Student: A tryptophan in a loop, right beside a phenylalanine, stands out at this site on a bacterial coenzyme Q-binding protein, COQ10 START domain-containing protein.

The target is: MSIQGEQEFSTEIAAPVDVCFQVITTFEQYPEWFSAIAAVTVLERYPNGLGKIVEFGMDMMFKRIRYVLEYRYQPPTHLEWRSVDGDIESIAGRYDFQPLSKIKTRATCRQAVSVGFWVPGAVKKLLEQTALKQSVLEFKAAAEAAYAAKASRKSKSA

The starting 67-residue minibinder is: KYNKEFAKAKRSKIIKKLNKKLDKEEEKIIKEEKEKGVSEEKIEKIKKKMKENRPVAIIIFFLLMVA

Predicted complex (target, then binder):
Amino acid sequence: MSIQGEQEFSTEIAAPVDVCFQVITTFEQYPEWFSAIAAVTVLERYPNGLGKIVEFGMDMMFKRIRYVLEYRYQPPTHLEWRSVDGDIESIAGRYDFQPLSKIKTRATCRQAVSVGFWVPGAVKKLLEQTALKQSVLEFKAAAEAAYAAKASRKSKSA
Amino acid sequence: KYNKEFAKAKRSKIIKKLNKKLDKEEEKIIKEEKEKGVSEEKIEKIKKKMKENRPVAIIIFFLLMVA
Repeated sequence: MSIQGEQEFSTEIAAPVDVCFQVITTFEQYPEWFSAIAAVTVLERYPNGLGKIVEFGMDMMFKRIRYVLEYRYQPPTHLEWRSVDGDIESIAGRYDFQPLSKIKTRATCRQAVSVGFWVPGAVKKLLEQTALKQSVLEFKAAAEAAYAAKASRKSKSA
Repeated sequence: KYNKEFAKAKRSKIIKKLNKKLDKEEEKIIKEEKEKGVSEEKIEKIKKKMKENRPVAIIIFFLLMVA
């Protein structure tokens, strides 16, 4: 079942599923690769160390926008989030990772965001599709860079 | 420190590309409204509203970039 207003984007990532999962769940490093995020604080963790309640900050013109997401996981192939506090009306989303090989993963992101502003329908669709695609492609680049760095160290020590 | 500069430059490039896409979509909308016979007065109101809303559209775009 899709959430009303949910957008979807899939891409292939040249990295193993475990690397994809580790990159997307290493929240404190998001400001290094995710252009929308300026700050991250993990407020609460599950006993296994995965972030449960995570606060994000975006720098927008004259102020910082904050929102807080609650996460749930089925490692290493699934994570989902929903908003529990902050400046954004509602957020709900998930990543699903399908291993295609030992070194390649199909990542699918599905997300619905309500920000409380009305825009013309064609513009709204453009913004939603473009933002989701940009987010997923930034994650793809981060995961591929992380894997390339691991492969380089392994090749060098061999 | 250099990560902040890198992110700022990346955002600027994203905004530039987004603005080009928004410009194209807005031109398409105006063309379609003119083809419907919408008055020049209403066309100018639509253009003004789009221009006023551009900063909000950019904010909405980044708010939609959540994970």

Tutor: Every structure and outcome here is a computer prediction, not a measurement. Changes are always in the binder, and the residues they touch are the target's.

Student: How does Lys4→Glu + Leu22→Phe + Leu64→Lys compare with the start? Lys4 has no steady partner, Leu22 touches target Leu126, and Leu64 meets Val113, Leu127 and Glu128.

Tutor: It is predicted to underperform badly. Glu4 stays free and Phe22 shifts to Leu127. Lys64 hydrogen-bonds to Val113's backbone but leaves Leu127 and Glu128. A charge in greasy surroundings is a plausible cause, though it isn't isolated here.

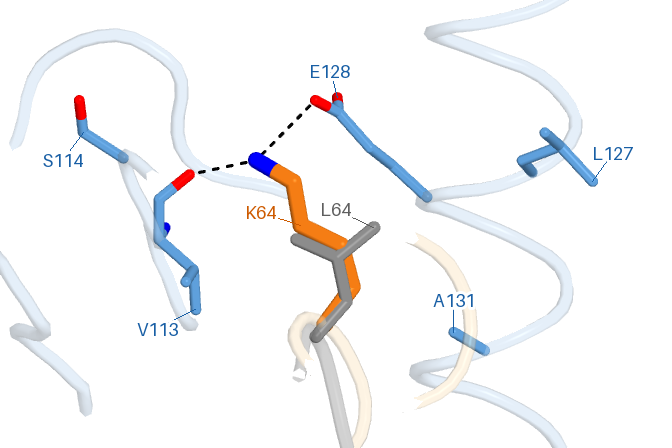
Leu64→Lys near target Val113, Leu127 and Glu128, with the old side chain gray, the new orange and the target blue. In every panel, a dashed line is a polar contact in that particular model; some don't hold up in repeat predictions, and the text doesn't count them.

Student: Ile14 rests on target Gln134. Does Ile14→Val make a better or worse binder?

Tutor: Neither; predicted binding stays comparable. Valine still reaches Gln134, so the missing carbon seems dispensable.

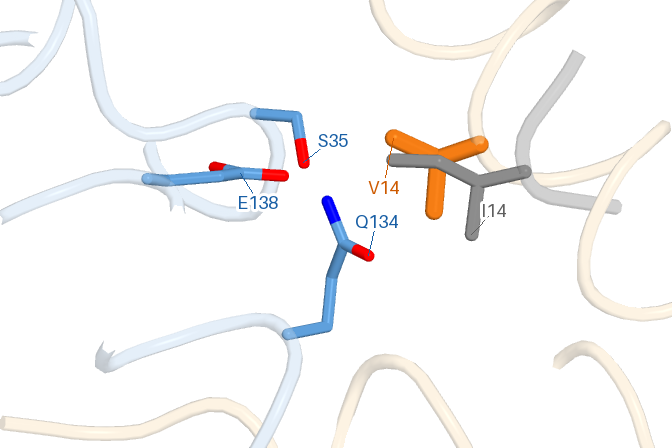
Ile14→Val near target Ser35, Gln134 and Glu138.

Student: At that same Gln134 contact, does Ile14→Glu improve recognition?

Tutor: No, predicted recognition worsens sharply. Glutamate hydrogen-bonds to Gln134 but lies close to target Glu138, and repulsion probably outweighs the new bond.

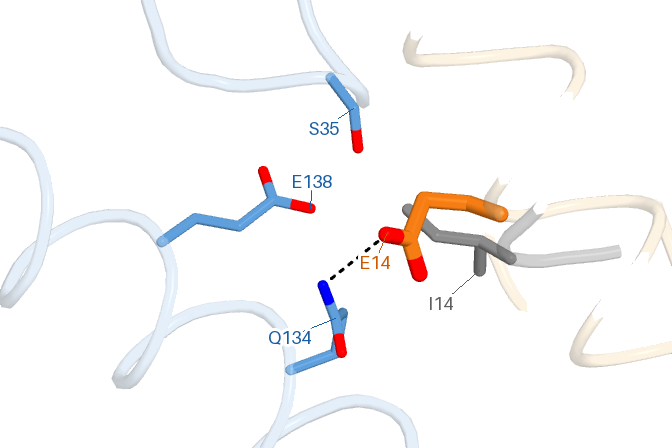
Ile14→Glu near target Gln134 and Glu138.

Student: Does Ile29→Tyr + Phe61→Ser + Ala67→Leu raise, lower or preserve binding? Ile29 is free, Phe61 covers target Leu127, Thr130, Ala131 and Gln134, and Ala67 meets Phe34 and Tyr71.

Tutor: It lowers predicted binding greatly, leaving no trustworthy placement from which to read contacts. Losing the broad ring or crowding position 67 could each be responsible.

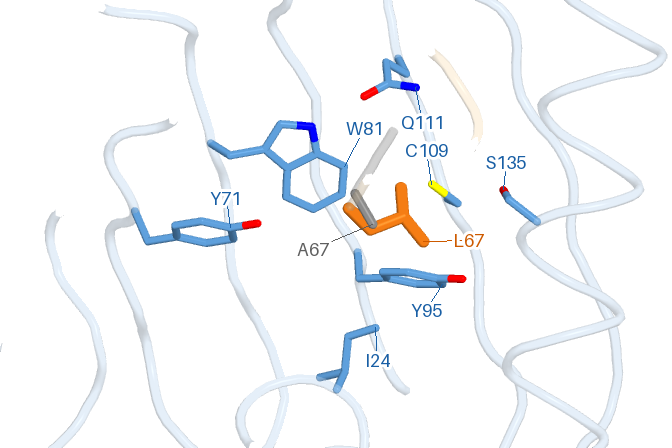
Ala67→Leu near target Tyr71, Trp81 and Tyr95.

Student: True or false: Ala7→Ser + Lys49→Arg + Ala57→Phe + Ala67→Pro weakens binding. Ala7 and Lys49 lack steady partners, Ala57 grazes target Leu127, and Ala67 meets Phe34 and Tyr71.

Tutor: False; it is predicted to bind more strongly and becomes the parent sequence. Phe57 lies against target Val119, Pro120 and Val123. Pro67 nestles among Tyr30, Phe34, Phe56 and Tyr67, with a backbone bond to Trp81. Ser7 only brushes Ser35, and Arg49 stays free. Added nonpolar packing probably helps, but no single change can claim the credit.

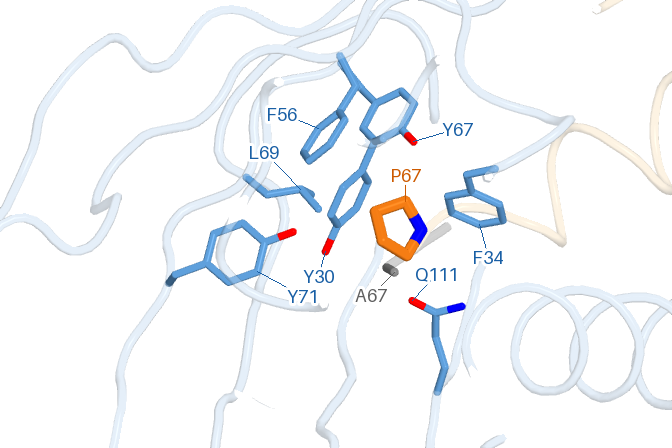
Ala67→Pro among target Tyr30, Phe34, Phe56 and Tyr67.

Student: Could Ser7→Tyr, at that light touch on target Ser35, cost some grip?

Tutor: No, the modelled grip stays as before. The ring lies on Ser35 and Ala38, apparently without net benefit.

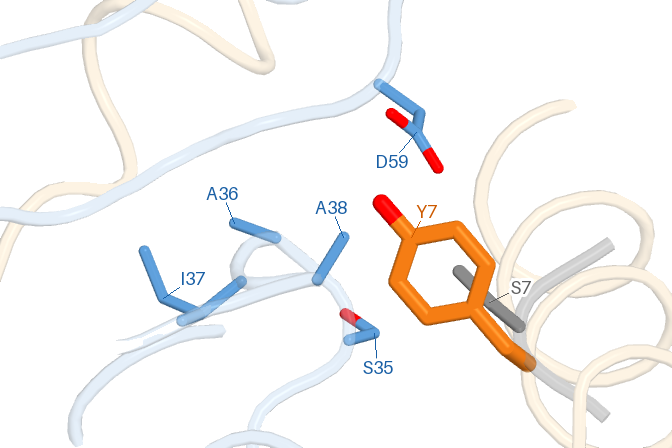
Ser7→Tyr near target Ser35 and Ala38.

Student: Val56 has no steady partner. How does Val56→Asn compare with the parent sequence?

Tutor: It is expected to outperform it, and takes its place. Asparagine hydrogen-bonds to target Lys63 and leans on Phe117, while binder Arg49 reaches Trp118, the loop tryptophan. A small polar group seems to suit this edge.

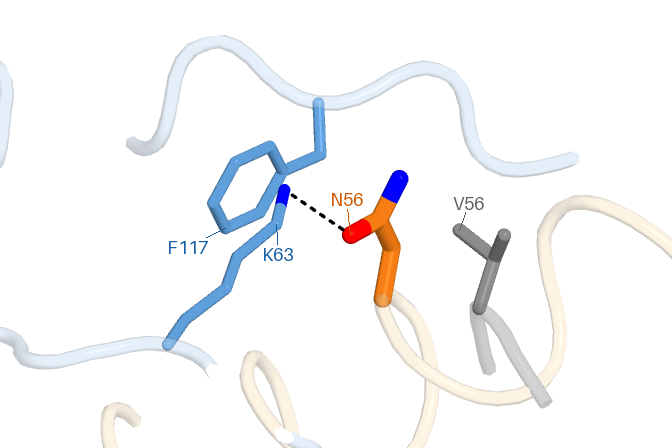
Val56→Asn near target Lys63 and Phe117.

Student: Is Leu64→Lys alone better or worse? The leucine now touches target Val113, Leu127, Glu128 and Ala131, with a backbone bond to Gln111.

Tutor: A much worse binder, by prediction. Lysine keeps the backbone bond but loses Glu128 and Ala131, forming no salt bridge. Burying its charge is probably costly, which also fits the earlier candidate carrying it.

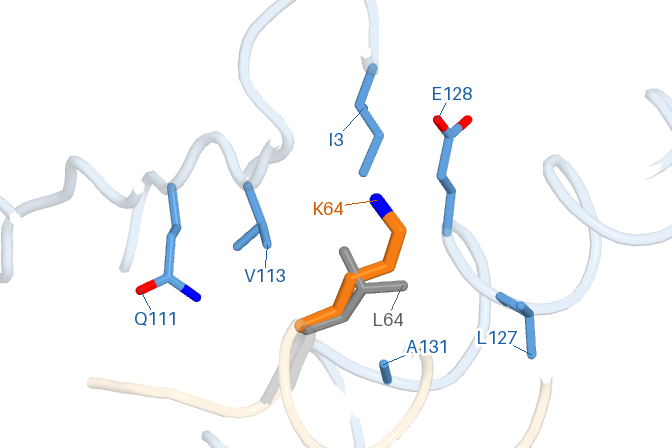
Leu64→Lys near target Val113, Leu127, Glu128 and Ala131.

Student: Does Asn3→Ser + Lys10→Leu + Ile60→Leu improve recognition? Asn3 is free, Lys10 bonds to target Trp33's backbone and touches Ser35 and Glu138, and Ile60 meets Val115, Phe117, Val119 and Leu127.

Tutor: Yes, predicted recognition improves, giving a new parent sequence. Leu60 keeps the same partners, and Leu10 loses only the Trp33 bond. Ser3 pairs backbones with Glu32, and binder Tyr2 settles on Trp33, bonding to the backbones of Ala141 and Ala142. Anchoring the N-terminus may explain the gain, whichever change brings it about.

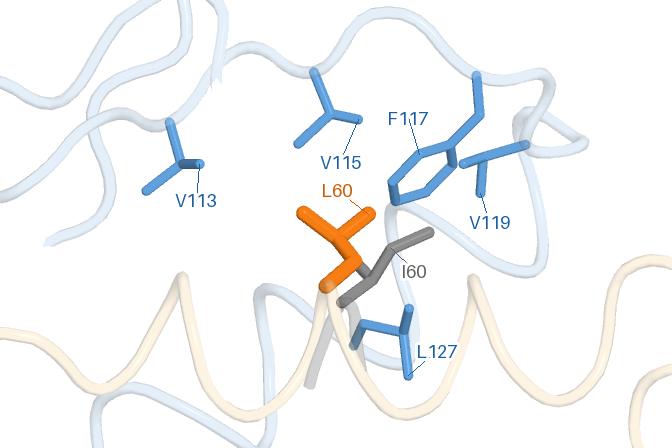
Ile60→Leu near target Val115, Phe117, Val119 and Leu127.

Student: In that same nonpolar cluster, does Leu60→Arg raise, lower or preserve binding?

Tutor: It lowers predicted binding. Arginine forms a salt bridge with target Glu128, but loses Val119 and approaches the positive Lys124. The bridge apparently cannot repay those costs.

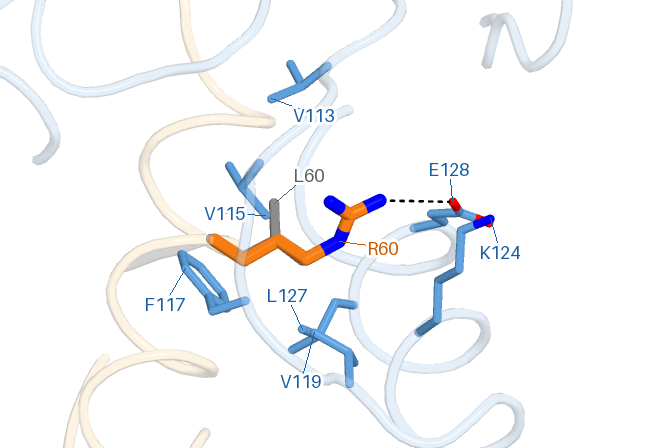
Leu60→Arg near target Val119, Lys124 and Glu128.

Student: Binder Phe62 touches target Ser35, Ala36, Met58 and Met60. True or false: Phe62→Met weakens binding.

Tutor: False; predicted binding barely shifts. Methionine keeps all but Ser35, suggesting that nonpolar bulk matters more here than a ring.

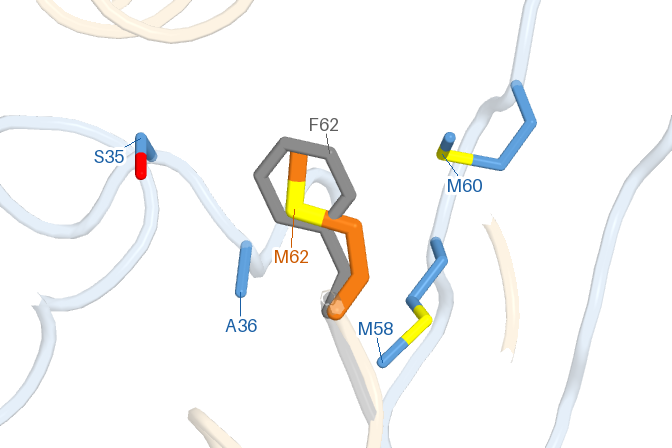
Phe62→Met near target Ala36, Met58 and Met60.

Student: Could Ile14→Val + Lys21→Arg + Met50→Gln + Val66→Leu cost some grip? Ile14 touches target Gln134, Lys21 grazes Leu126 and Thr130, Met50 covers Trp118 and Pro120, and Val66 meets Tyr67 and Gln111.

Tutor: Yes, the modelled grip loosens. Val14 keeps its partner, Arg21 rests on Leu126, and Leu66 adds Met58 and Ile91, but Gln50 loses its hold. Uncovering Trp118 is a plausible, unisolated cause.

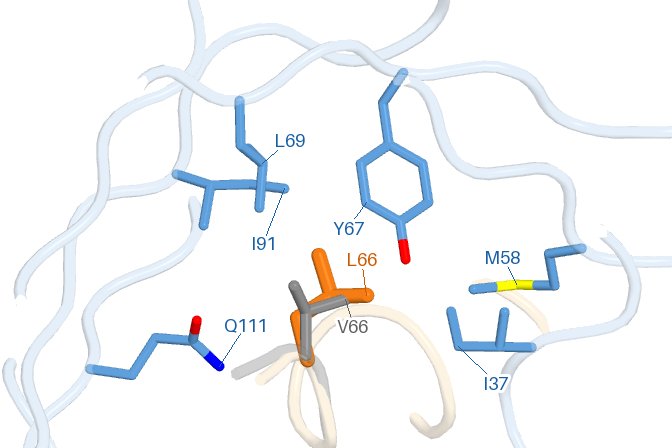
Val66→Leu near target Met58, Tyr67 and Ile91.

Student: How does Tyr2→Trp + Lys4→Ile + Lys21→His + Arg49→Gln compare? Tyr2 meets target Glu32, Trp33, Ala141 and Ala142, Lys4 touches Pro31, Lys21 grazes Leu126 and Thr130, and Arg49 lies on Trp118.

Tutor: It is predicted to underperform the parent sequence. Trp2 adds Ala145 but loses tyrosine's hydrogen bonds, while the others keep similar contacts. Those bonds might matter, as might arginine's positive charge beside an aromatic ring.

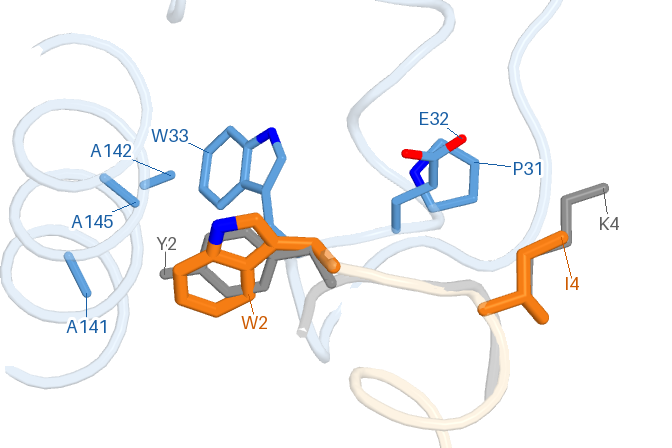
Tyr2→Trp + Lys4→Ile near target Pro31, Trp33, Ala141 and Ala142.

Student: Is Tyr2→Phe + Ala9→Arg + Met50→Leu + Val66→His better or worse? Ala9 is free, Tyr2 bonds to target Ala141 and Ala142, Met50 covers Trp118 and Pro120, and Val66 meets Tyr67 and Gln111.

Tutor: Neither; it stays comparable in the prediction. Phe2 also loses the bonds, so they seem not to be indispensable. Arg9 stays free, Leu50 keeps Trp118, and His66 hydrogen-bonds to Tyr67 and Tyr71. Gains and losses may cancel.

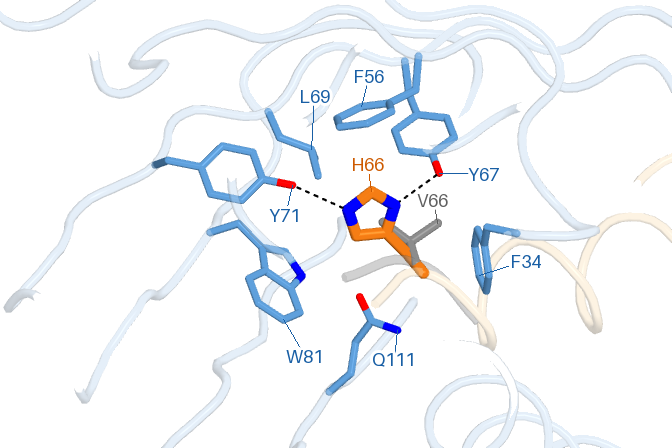
Val66→His near target Tyr67, Tyr71 and Trp81.

Student: Does Ile14→Leu, against target Gln134, improve recognition?

Tutor: No; predicted recognition is unaffected. Leucine keeps the contact, as valine does, so exact shape seems unimportant here.

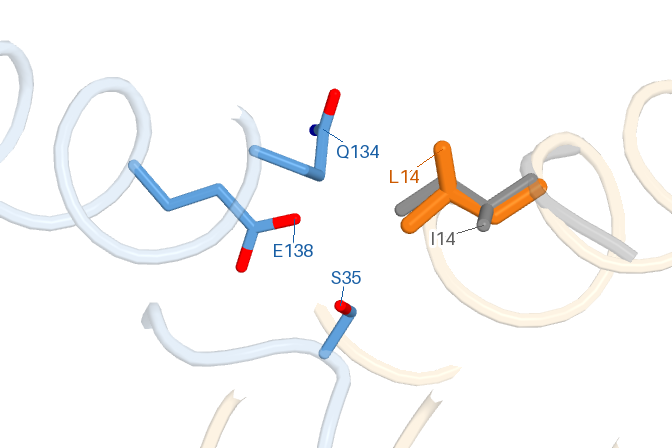
Ile14→Leu near target Gln134 and Glu138.

Student: Does Lys4→Asn + Ser7→Ile + Phe57→Leu raise, lower or preserve binding? Lys4 touches target Pro31, Ser7 bonds to the backbones of Pro31 and Phe34, and Phe57 spans Trp118, Val119, Pro120 and Val123.

Tutor: It lowers predicted binding greatly. Asn4 lets go, Ile7 lies on Glu32 and Trp33 without hydrogen bonds, and Leu57 gains Leu127 but leaves Trp118 and Pro120. Two anchors probably weaken together, so the blame cannot be divided.

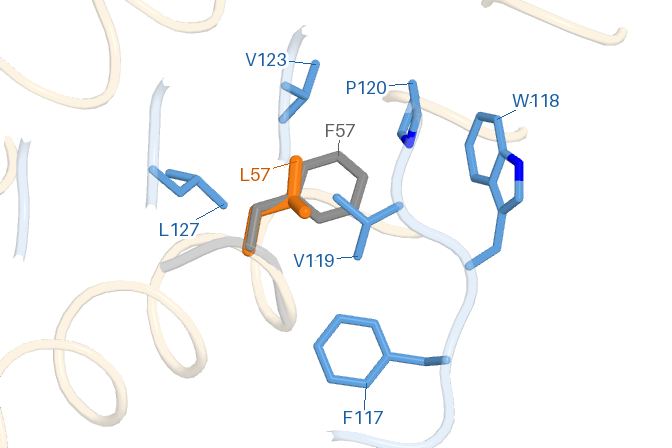
Phe57→Leu near target Trp118, Pro120, Val123 and Leu127.

Student: Ser3 pairs backbones with target Glu32. True or false: Ser3→Gly weakens binding.

Tutor: False; predicted binding hardly moves. Glycine keeps that bond, which needs no side chain.

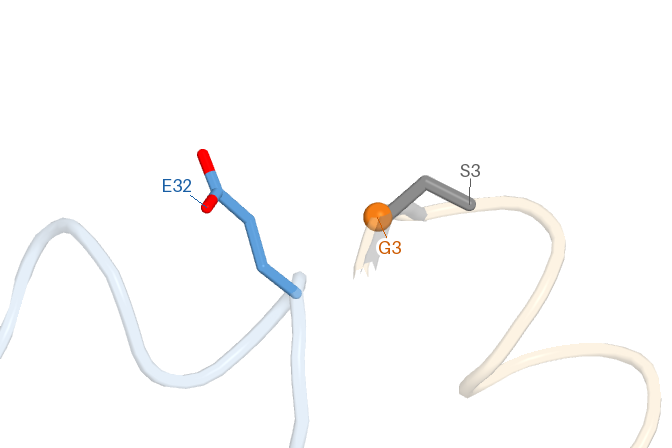
Ser3→Gly near target Glu32.

Student: Which design comes out best overall?

Tutor: The parent sequence carrying Asn3→Ser + Ala7→Ser + Lys10→Leu + Lys49→Arg + Val56→Asn + Ala57→Phe + Ile60→Leu + Ala67→Pro. It is predicted to bind far better than the start, with a confidently modelled interface.

Its sequence is: KYSKEFSKALRSKIIKKLNKKLDKEEEKIIKEEKEKGVSEEKIEKIKKRMKENRPNFIILFFLLMVP

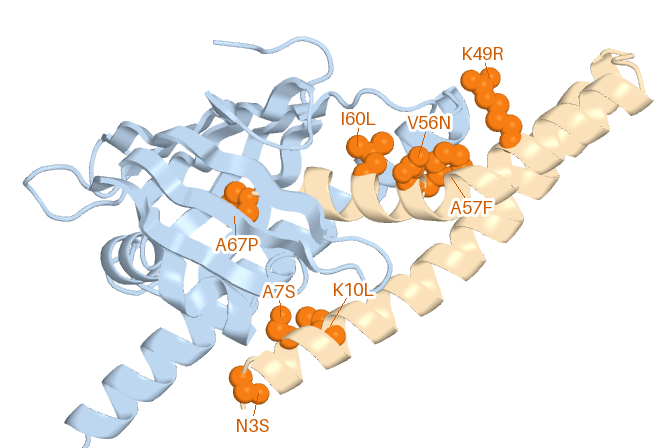
The final complex, target pale blue and binder pale orange, with side chains that differ from the start as orange spheres.

Student: What does this target want from a binder?

Tutor: The predictions favor a nonpolar core, with binder Leu60 and Leu64 against the target surface around Val113, Val115 and Leu127, and phenylalanine or methionine at 62. Asn56 suits the edge by target Phe117, although its Lys63 bond does not persist. Position 14 accepts isoleucine, valine or leucine.

With less certainty, since they change only in groups, the predictions favor rings at 57 and 61, a nonpolar residue at 50 against target Trp118, and proline at 67 among the target's aromatics. At the N-terminus, Tyr2 and Ser7 hold the region around target Trp33.

Avoid lysine at 64, arginine at 60 and glutamate at 14. In these predictions, a new hydrogen bond or salt bridge does not make up for a badly placed charge.